# Substitutions in a minibinder designed against an ArsR/SmtB family transcription factor

The starting design was a helical minibinder of 87 residues, modelled against a bacterial transcription factor of the ArsR/SmtB family. All structures and effects described here came from computational prediction, and none was measured.

Target sequence: MGLSSAGLAQIDFAEAAGSLAALGHPVRLQLLQAIYEGTSTVAELGKDERFGTSGQIYHHVHALVGAGWLESARRGHWRVPAQRVVPLLTLVLIGTH

Starting design: SDVDRMSREELRRELARLFRAVQELAAEQAAERALDEGGSEAEAREAARRARLYSREEIREMVEGYMRNMSESLLRELIRLLRKSLQ

Structure prediction before any mutation:
């Protein structure tokens, strides 16, 4: 006997669409990887040819912030929120294998 | 590396350690946000407490799920990636 479905969760799968769709962009995943690996400012990211102009980088960052995959760390640095790290890495590993 | 040489039991233990460490980082970030928003030290401690979503037993159960559902090579890669987050 397990918990009732009402006791476990009432989840509308469609509610995940925005968050997951934000990740379905190769450049955004590469940008997330760079940030995850320690490149945390737009100026640093702008040195990488993959990411385009500063304006394009801010567009990607804004989309990822709105979807909950990035947040502002102190003093103009970006980071993946710790609560999202294991989910993000799990999604990437599933998607690459 | 030492991850390449871990036994299955060592992988389980390390993954559990890393999941707990990431949860502690989440608690630290929650406290930071509370203080940045003008909260007291007490409010920051409460935010940190709320951010610790999972008991040690729940984390162990989550890790067992990963052990069942990912190959050893994927488990090793997850460990390497998590270690990077926490260095």
């Amino acid at each position: 006997m397990g918990l009732s479905s009402a006791g476990l969760a009432q989840i509308d799968f469609a509610e995940a669409a925005g968050s997951l769709a934000a990740l379905g962009h190769p450049v955004r995943l590469q940008l997330l990887q760079a940030i995850y690996e320690g490149t945390s400012t737009v100026a640093e990211l702008g040195k990488d040819e993959r990411f385009g102009t500063s304006g394009q980088i801010y567009h990607h960052v804004h989309a990822l912030v709105g979807a909950g995959w990035l947040e502002s760390a102190r003093r103009g640095h970006w980071r993946v929120p710790a609560q999202r790290v294991v989910p993000l890495l799990t999604l990437v590993l599933i998607g690459t294998h | 590396s030492d991850v390449d040489r871990m036994s299955r039991e060592e992988l389980r233990r390390e993954l559990a350690r890393l999941f707990r460490a990431v949860q502690e980082l989440a608690a630290e970030q929650a406290a930071e946000r509370a203080l940045d928003e003008g909260g007291s030290e007490a409010e920051a401690r409460e935010a940190a407490r709320r951010a610790r979503l999972y008991s040690r037993e729940e984390i162990r159960e989550m890790v067992e799920g990963y052990m069942r559902n990912m190959s050893e090579s994927l488990l090793r890669e997850l460990i390497r990636l998590l270690r990077k987050s926490l260095q």

Binder helix 1 placed F19 against target V86 and gathered L25, A26 and Q29 around target A82, while its E32 and R33 formed salt bridges with target R79 and E71, respectively. From helix 3, Y66 hydrogen bonded to target T90. Helix 4 laid L74, E77, L78, L81 and L82 along a largely hydrophobic surface made of target L89, L93 and H97. Near the end of that helix, K84 paired with target E37 and S85 rested against target Y36.

## A51→L/E77→S

The A51→L/E77→S substitutions reduced predicted affinity relative to the starting design and were not kept. In helix 2, leucine made fuller contact with target Q83 than alanine had, but in helix 4 the short serine gave up most of the glutamate's packing against target L93. That loss may have outweighed the gain, although neither substitution was tested alone.

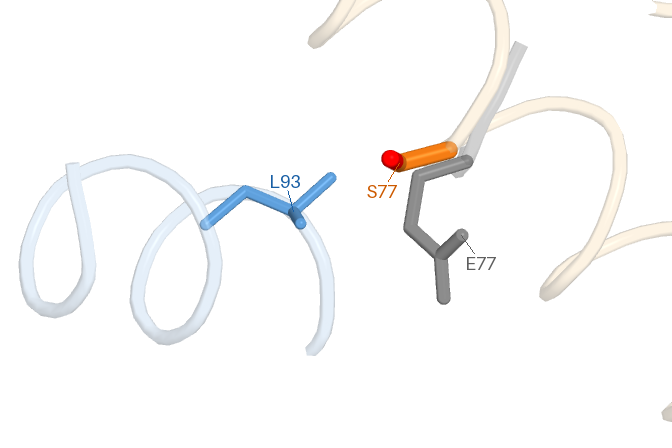
E77→S beside target L93, with the old side chain in gray, the new one in orange and the target in blue. Only one of the repeated predictions is pictured each time, with dashes for its possible hydrogen bonds; the discussion ignores those that don't recur across predictions.

## V22→N

For V22→N, the predicted binding outlook was positive. Valine in helix 1 had only grazed target A82, V85 and V86, whereas asparagine packed against A82 and hydrogen bonded to its backbone. A small amide probably suited this site because it could satisfy a main-chain polar group, which valine cannot do. This variant became the best design so far.

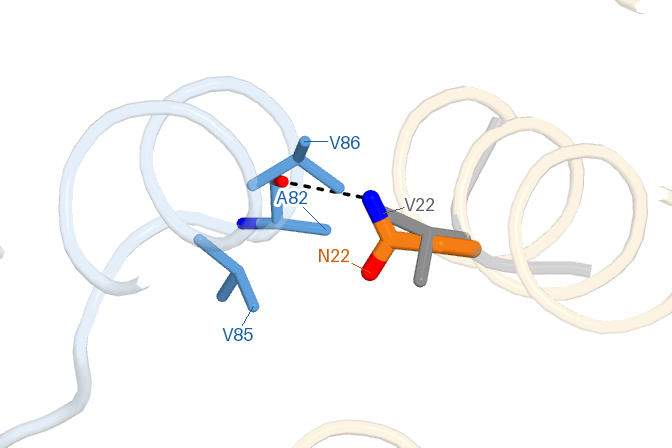
V22→N with target A82, V85 and V86.

## Q29→W

When Q29→W was made, predicted binding stayed about level with the best design so far. Tryptophan still lay against target R79 and A82 and also reached P81, but it lacked the glutamine's hydrogen bond to the A82 backbone. Binder L25 and A26 lost contact with target A82, and binder E32 lost its salt bridge. The broad ring may have compensated for these losses. Glutamine was retained.

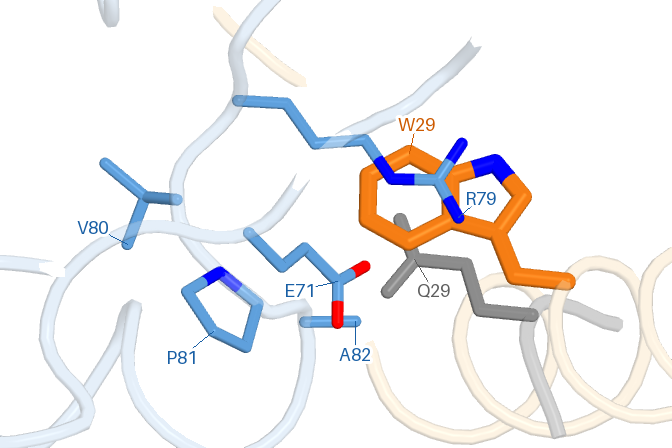
Q29→W with target R79, P81 and A82.

## L78→I/L82→F

With L78→I/L82→F, modelled binding deteriorated sharply relative to the best design so far. Both helix 4 leucines had packed against target L89, and binder L78 also against target L93. The variant could not be placed reliably on the target, so its contacts offered no explanation, and the pair alone did not reveal which change was responsible. Both leucines were kept.

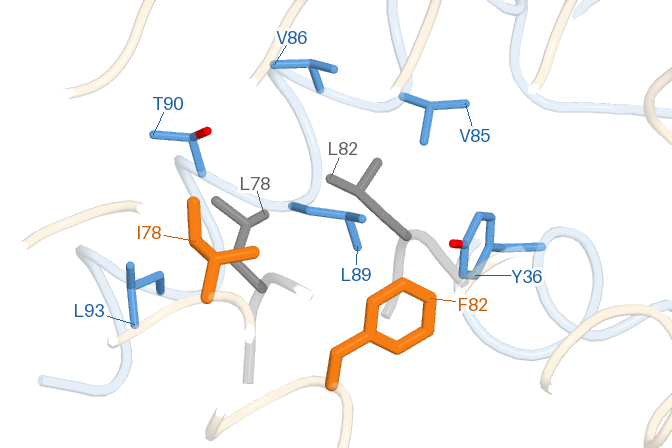
L78→I/L82→F with target V85, V86, L89 and L93.

## L82→Y

The L82→Y substitution greatly reduced predicted affinity and was discarded. Leucine had rested on target L89, but no dependable binding arrangement emerged with tyrosine. A larger, rigid ring bearing a hydroxyl may have fitted poorly on this nonpolar patch.

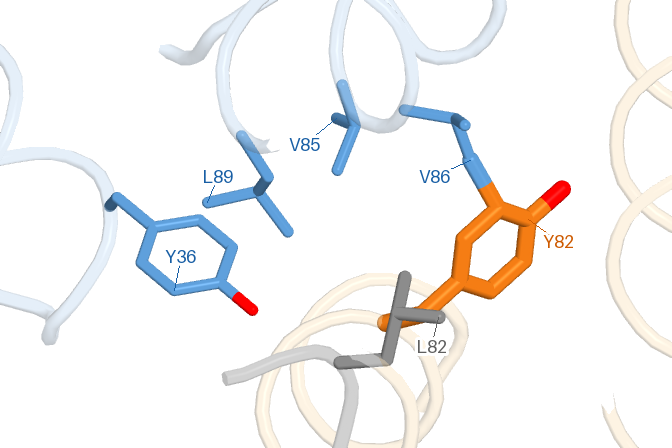
L82→Y with target Y36, V85, V86 and L89.

## Y66→F

The computed binding outlook for Y66→F was strongly negative. Tyrosine had both packed against target T90 and hydrogen bonded to it, while phenylalanine only brushed target V86 and T90. Because the two side chains differ by just a hydroxyl, the hydrogen bond probably also held the ring against the target. Tyrosine stayed in the design.

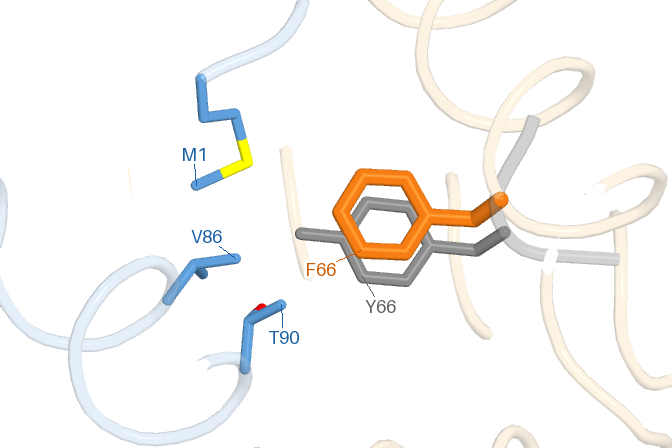
Y66→F with target M1, V86 and T90.

## L53→A

On making L53→A, predicted binding stayed essentially where it was. This loop leucine had made only glancing contact with target Q83, and alanine made no consistent contact at all. The side chain apparently contributed little to the interface, and the substitution was not carried forward.

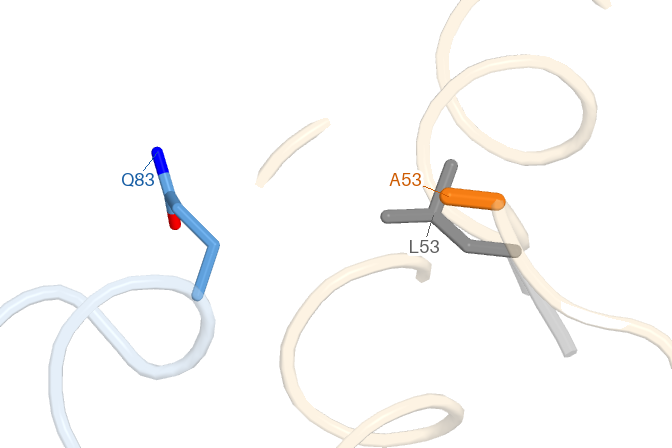
L53→A with target Q83.

## S85→T

With S85→T, modelled binding improved over the best design so far. Serine near the end of helix 4 had packed against target Y36, and threonine preserved that contact while adding a hydrogen bond to the same residue. Both carry a hydroxyl, so threonine's extra methyl group may have helped to orient it. The substitution was carried forward alongside V22→N.

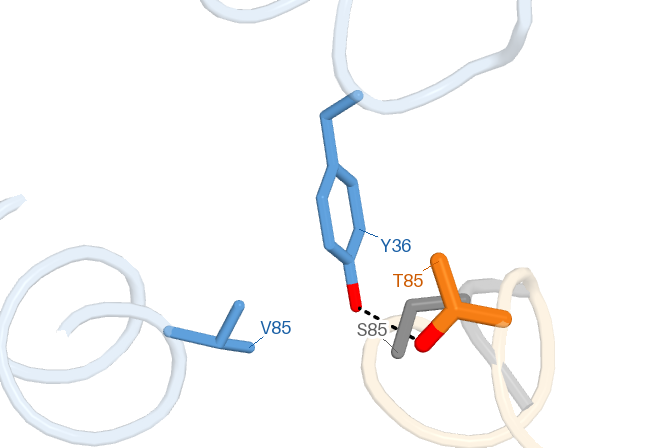
S85→T with target Y36 and V85.

## R33→K/L74→I

Together, the R33→K/L74→I substitutions enhanced predicted affinity, and both were adopted. Like arginine, lysine formed a salt bridge with target E71 while lying near the positive charge of target R79. Isoleucine contacted target L93 and H97, as leucine had in the best design so far. The new contact arose elsewhere, between binder M70 and target I94. A subtle repacking may explain the gain, which could not be assigned to either substitution.

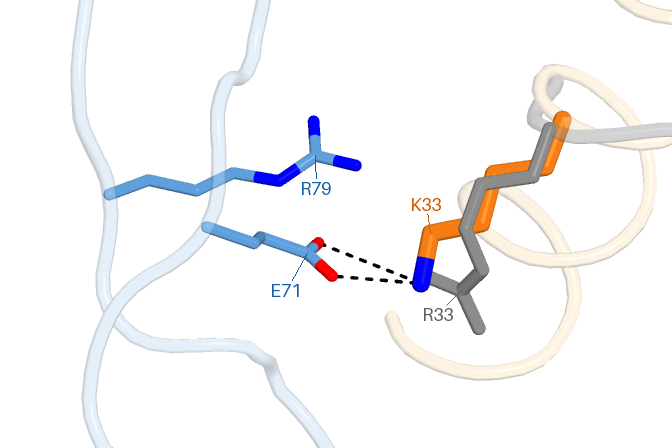
R33→K with target E71 and R79.

## Q29→R

For Q29→R, the predicted outlook was much poorer, and glutamine was kept. Arginine hydrogen bonded to the backbone of target V80 instead of A82 and brought a positive charge close to target R79. Binder L25 lost its contact with target A82, binder A26 with target Q83, and binder E32 with target R79. Since tryptophan had been tolerated despite similar losses, charge repulsion was the more likely cause.

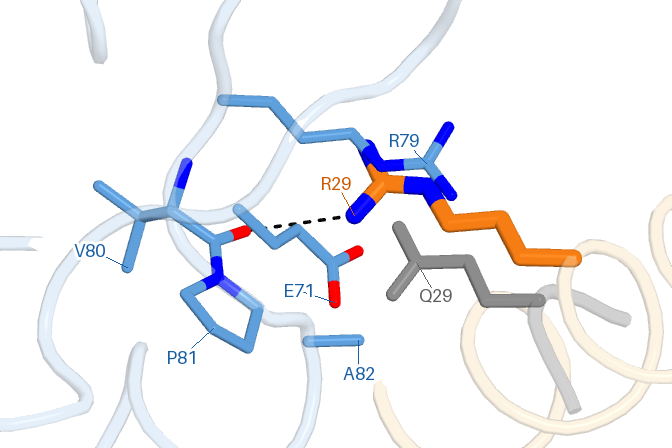
Q29→R with target R79, V80 and A82.

## A26→M

When A26→M was introduced, predicted binding fell steeply. Alanine had sat against target A82 and Q83, but methionine found no stable contact. The binder shifted on the target, and a backbone hydrogen bond between binder A51 and target Q83 disappeared. Helix 1 probably approached too closely here to admit a long side chain, and alanine was retained.

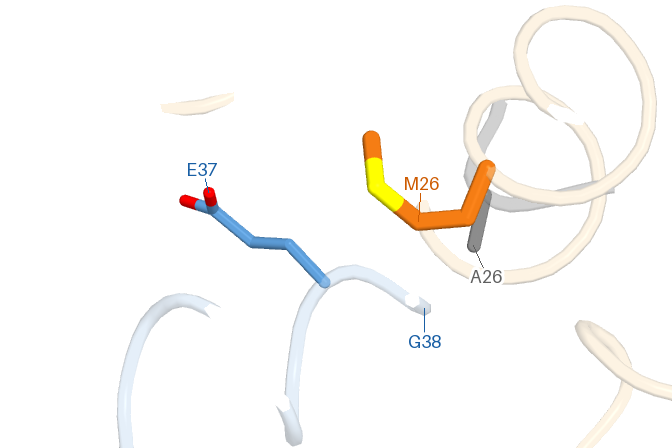
A26→M with target E37 and G38, the previous binder superimposed on the new pose.

## L78→V

With L78→V, computed binding deteriorated greatly against the best design so far, and the variant was dropped. Leucine had spanned target L89 and L93, whereas the valine variant yielded no trustworthy complex. Valine is also hydrophobic, but it is shorter and branches next to the backbone, which suggested that the position depended on leucine's shape or its stronger preference for helices.

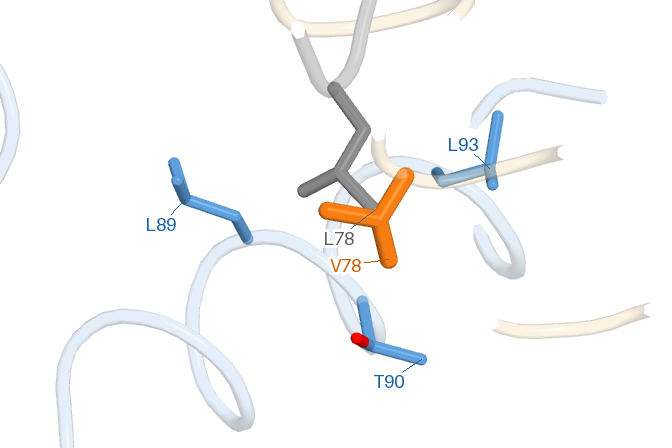
L78→V with target L89, T90 and L93.

## S73→V

The S73→V substitution was about neutral for predicted affinity and was not adopted. Valine in helix 4 packed against target H97, which serine had scarcely reached. The added contact brought no evident benefit, perhaps because binder I74 already covered part of this terminal residue of the target.

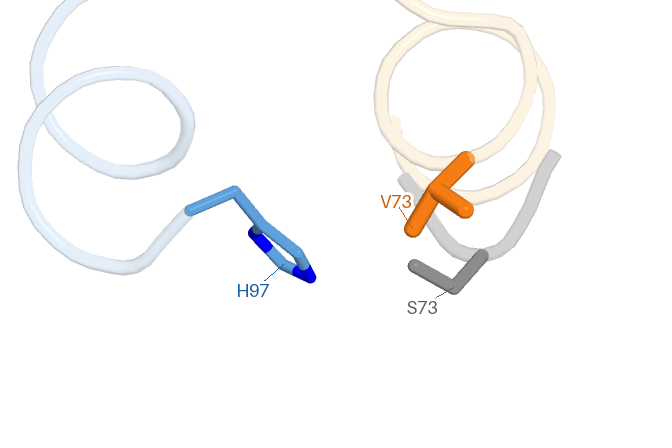
S73→V with target H97.

## N22→Q

The modelled binding outlook for N22→Q was negative. Glutamine kept the hydrogen bond to the target A82 backbone and added packing against target V85 and V86. Binder L82 also gained contact with target V86, and binder K33 was no longer close to target R79. These seemingly favorable changes did not explain the decline, though a longer side chain may cost more to hold in place. Asparagine was kept.

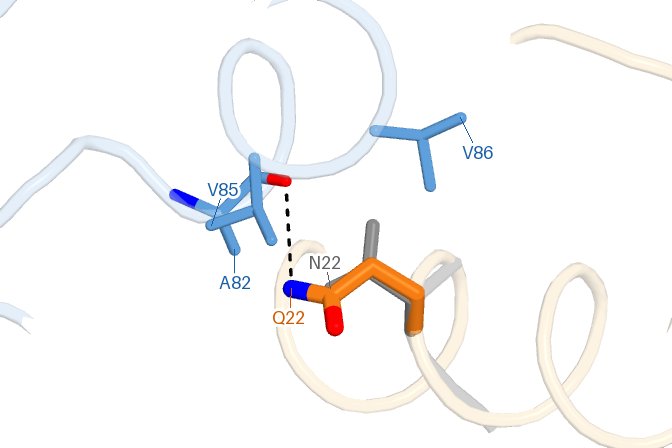
N22→Q with target A82, V85 and V86.

## F19→Q

When F19→Q was made, predicted binding dropped by a wide margin. Phenylalanine in helix 1 had covered target V86, and with glutamine the binder's placement became uncertain. A polar amide was presumably a poor replacement for an aromatic ring against valine. The substitution was rejected.

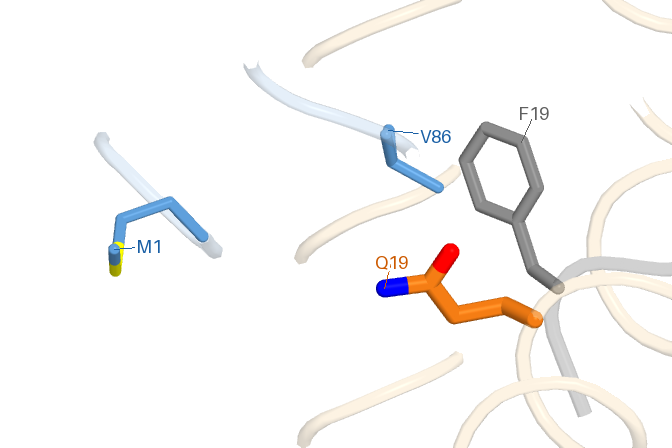
F19→Q with target M1 and V86.

## Y66→F in the updated background

Y66→F was repeated in the design that now also carried K33, I74 and T85, and predicted binding again deteriorated, though less severely. As before, the hydrogen bond to target T90 was lost and the ring only skimmed target V86 and T90. The hydroxyl thus appeared useful in both backgrounds, and tyrosine was retained.

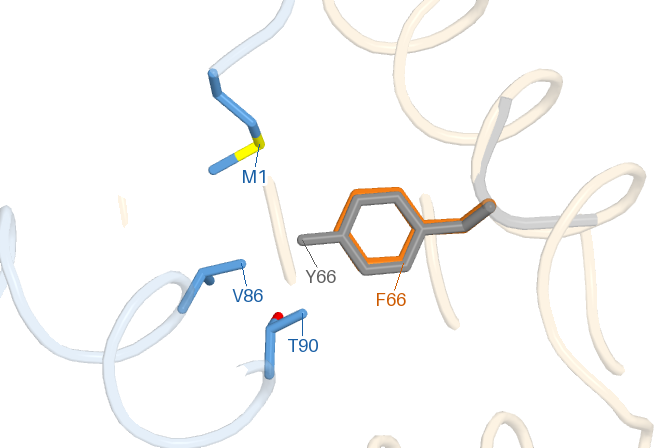
Y66→F with target M1, V86 and T90.

## L82→F

On its own, the L82→F substitution greatly reduced predicted affinity and was not kept. Phenylalanine lay against target V85 and V86 rather than L89, and binder M70 lost its contact with target I94. Taken with the tyrosine variant, this suggested that an aromatic ring could not reproduce leucine's fit, with or without a hydroxyl.

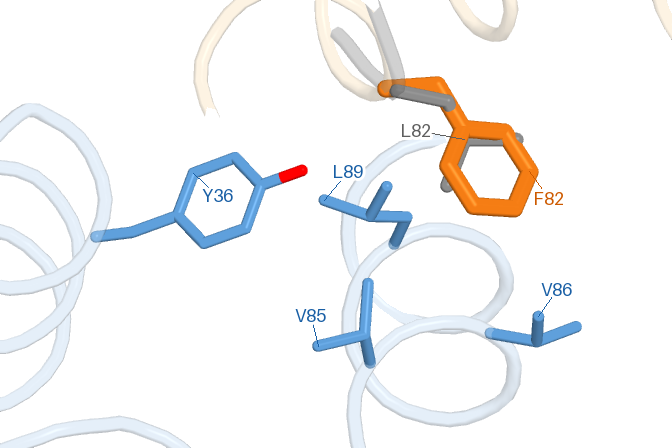
L82→F with target Y36, V85, V86 and L89.

## The final design: V22→N/R33→K/L74→I/S85→T

The best design overall carried V22→N/R33→K/L74→I/S85→T. Its predicted binding was far better than that of the starting design, and its interface was modelled with confidence.

Final design: SDVDRMSREELRRELARLFRANQELAAEQAAEKALDEGGSEAEAREAARRARLYSREEIREMVEGYMRNMSESILRELIRLLRKTLQ

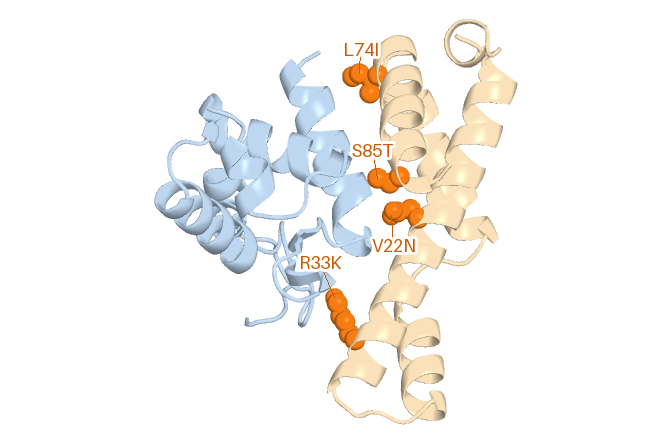
The final complex, with the target in pale blue, the binder in pale orange and the side chains that differ from the start as orange spheres.

Against this target, the predictions favored closely fitted hydrophobic side chains, namely binder F19 on target V86 and binder L78 and L82 on the surface formed by target L89 and L93. Binder M70, I74, E77 and L81 extended that packing. Polar groups were favored where they had a specific partner: asparagine at binder position 22 for the target A82 backbone, tyrosine at 66 for target T90, and threonine at 85 for target Y36. Binder E32, K33 and K84 complemented target R79, E71 and E37, although these salt bridges were not tested individually.

The predictions also favored a small residue at binder position 26 and an uncharged one at 29, beside target R79. They disfavored aromatic rings at binder position 82, valine at 78, glutamine at 19 or 22, and removal of the hydroxyl at 66. The peripheral changes at 53 and 73 made little difference, and extra contact alone was not a dependable route to stronger predicted binding.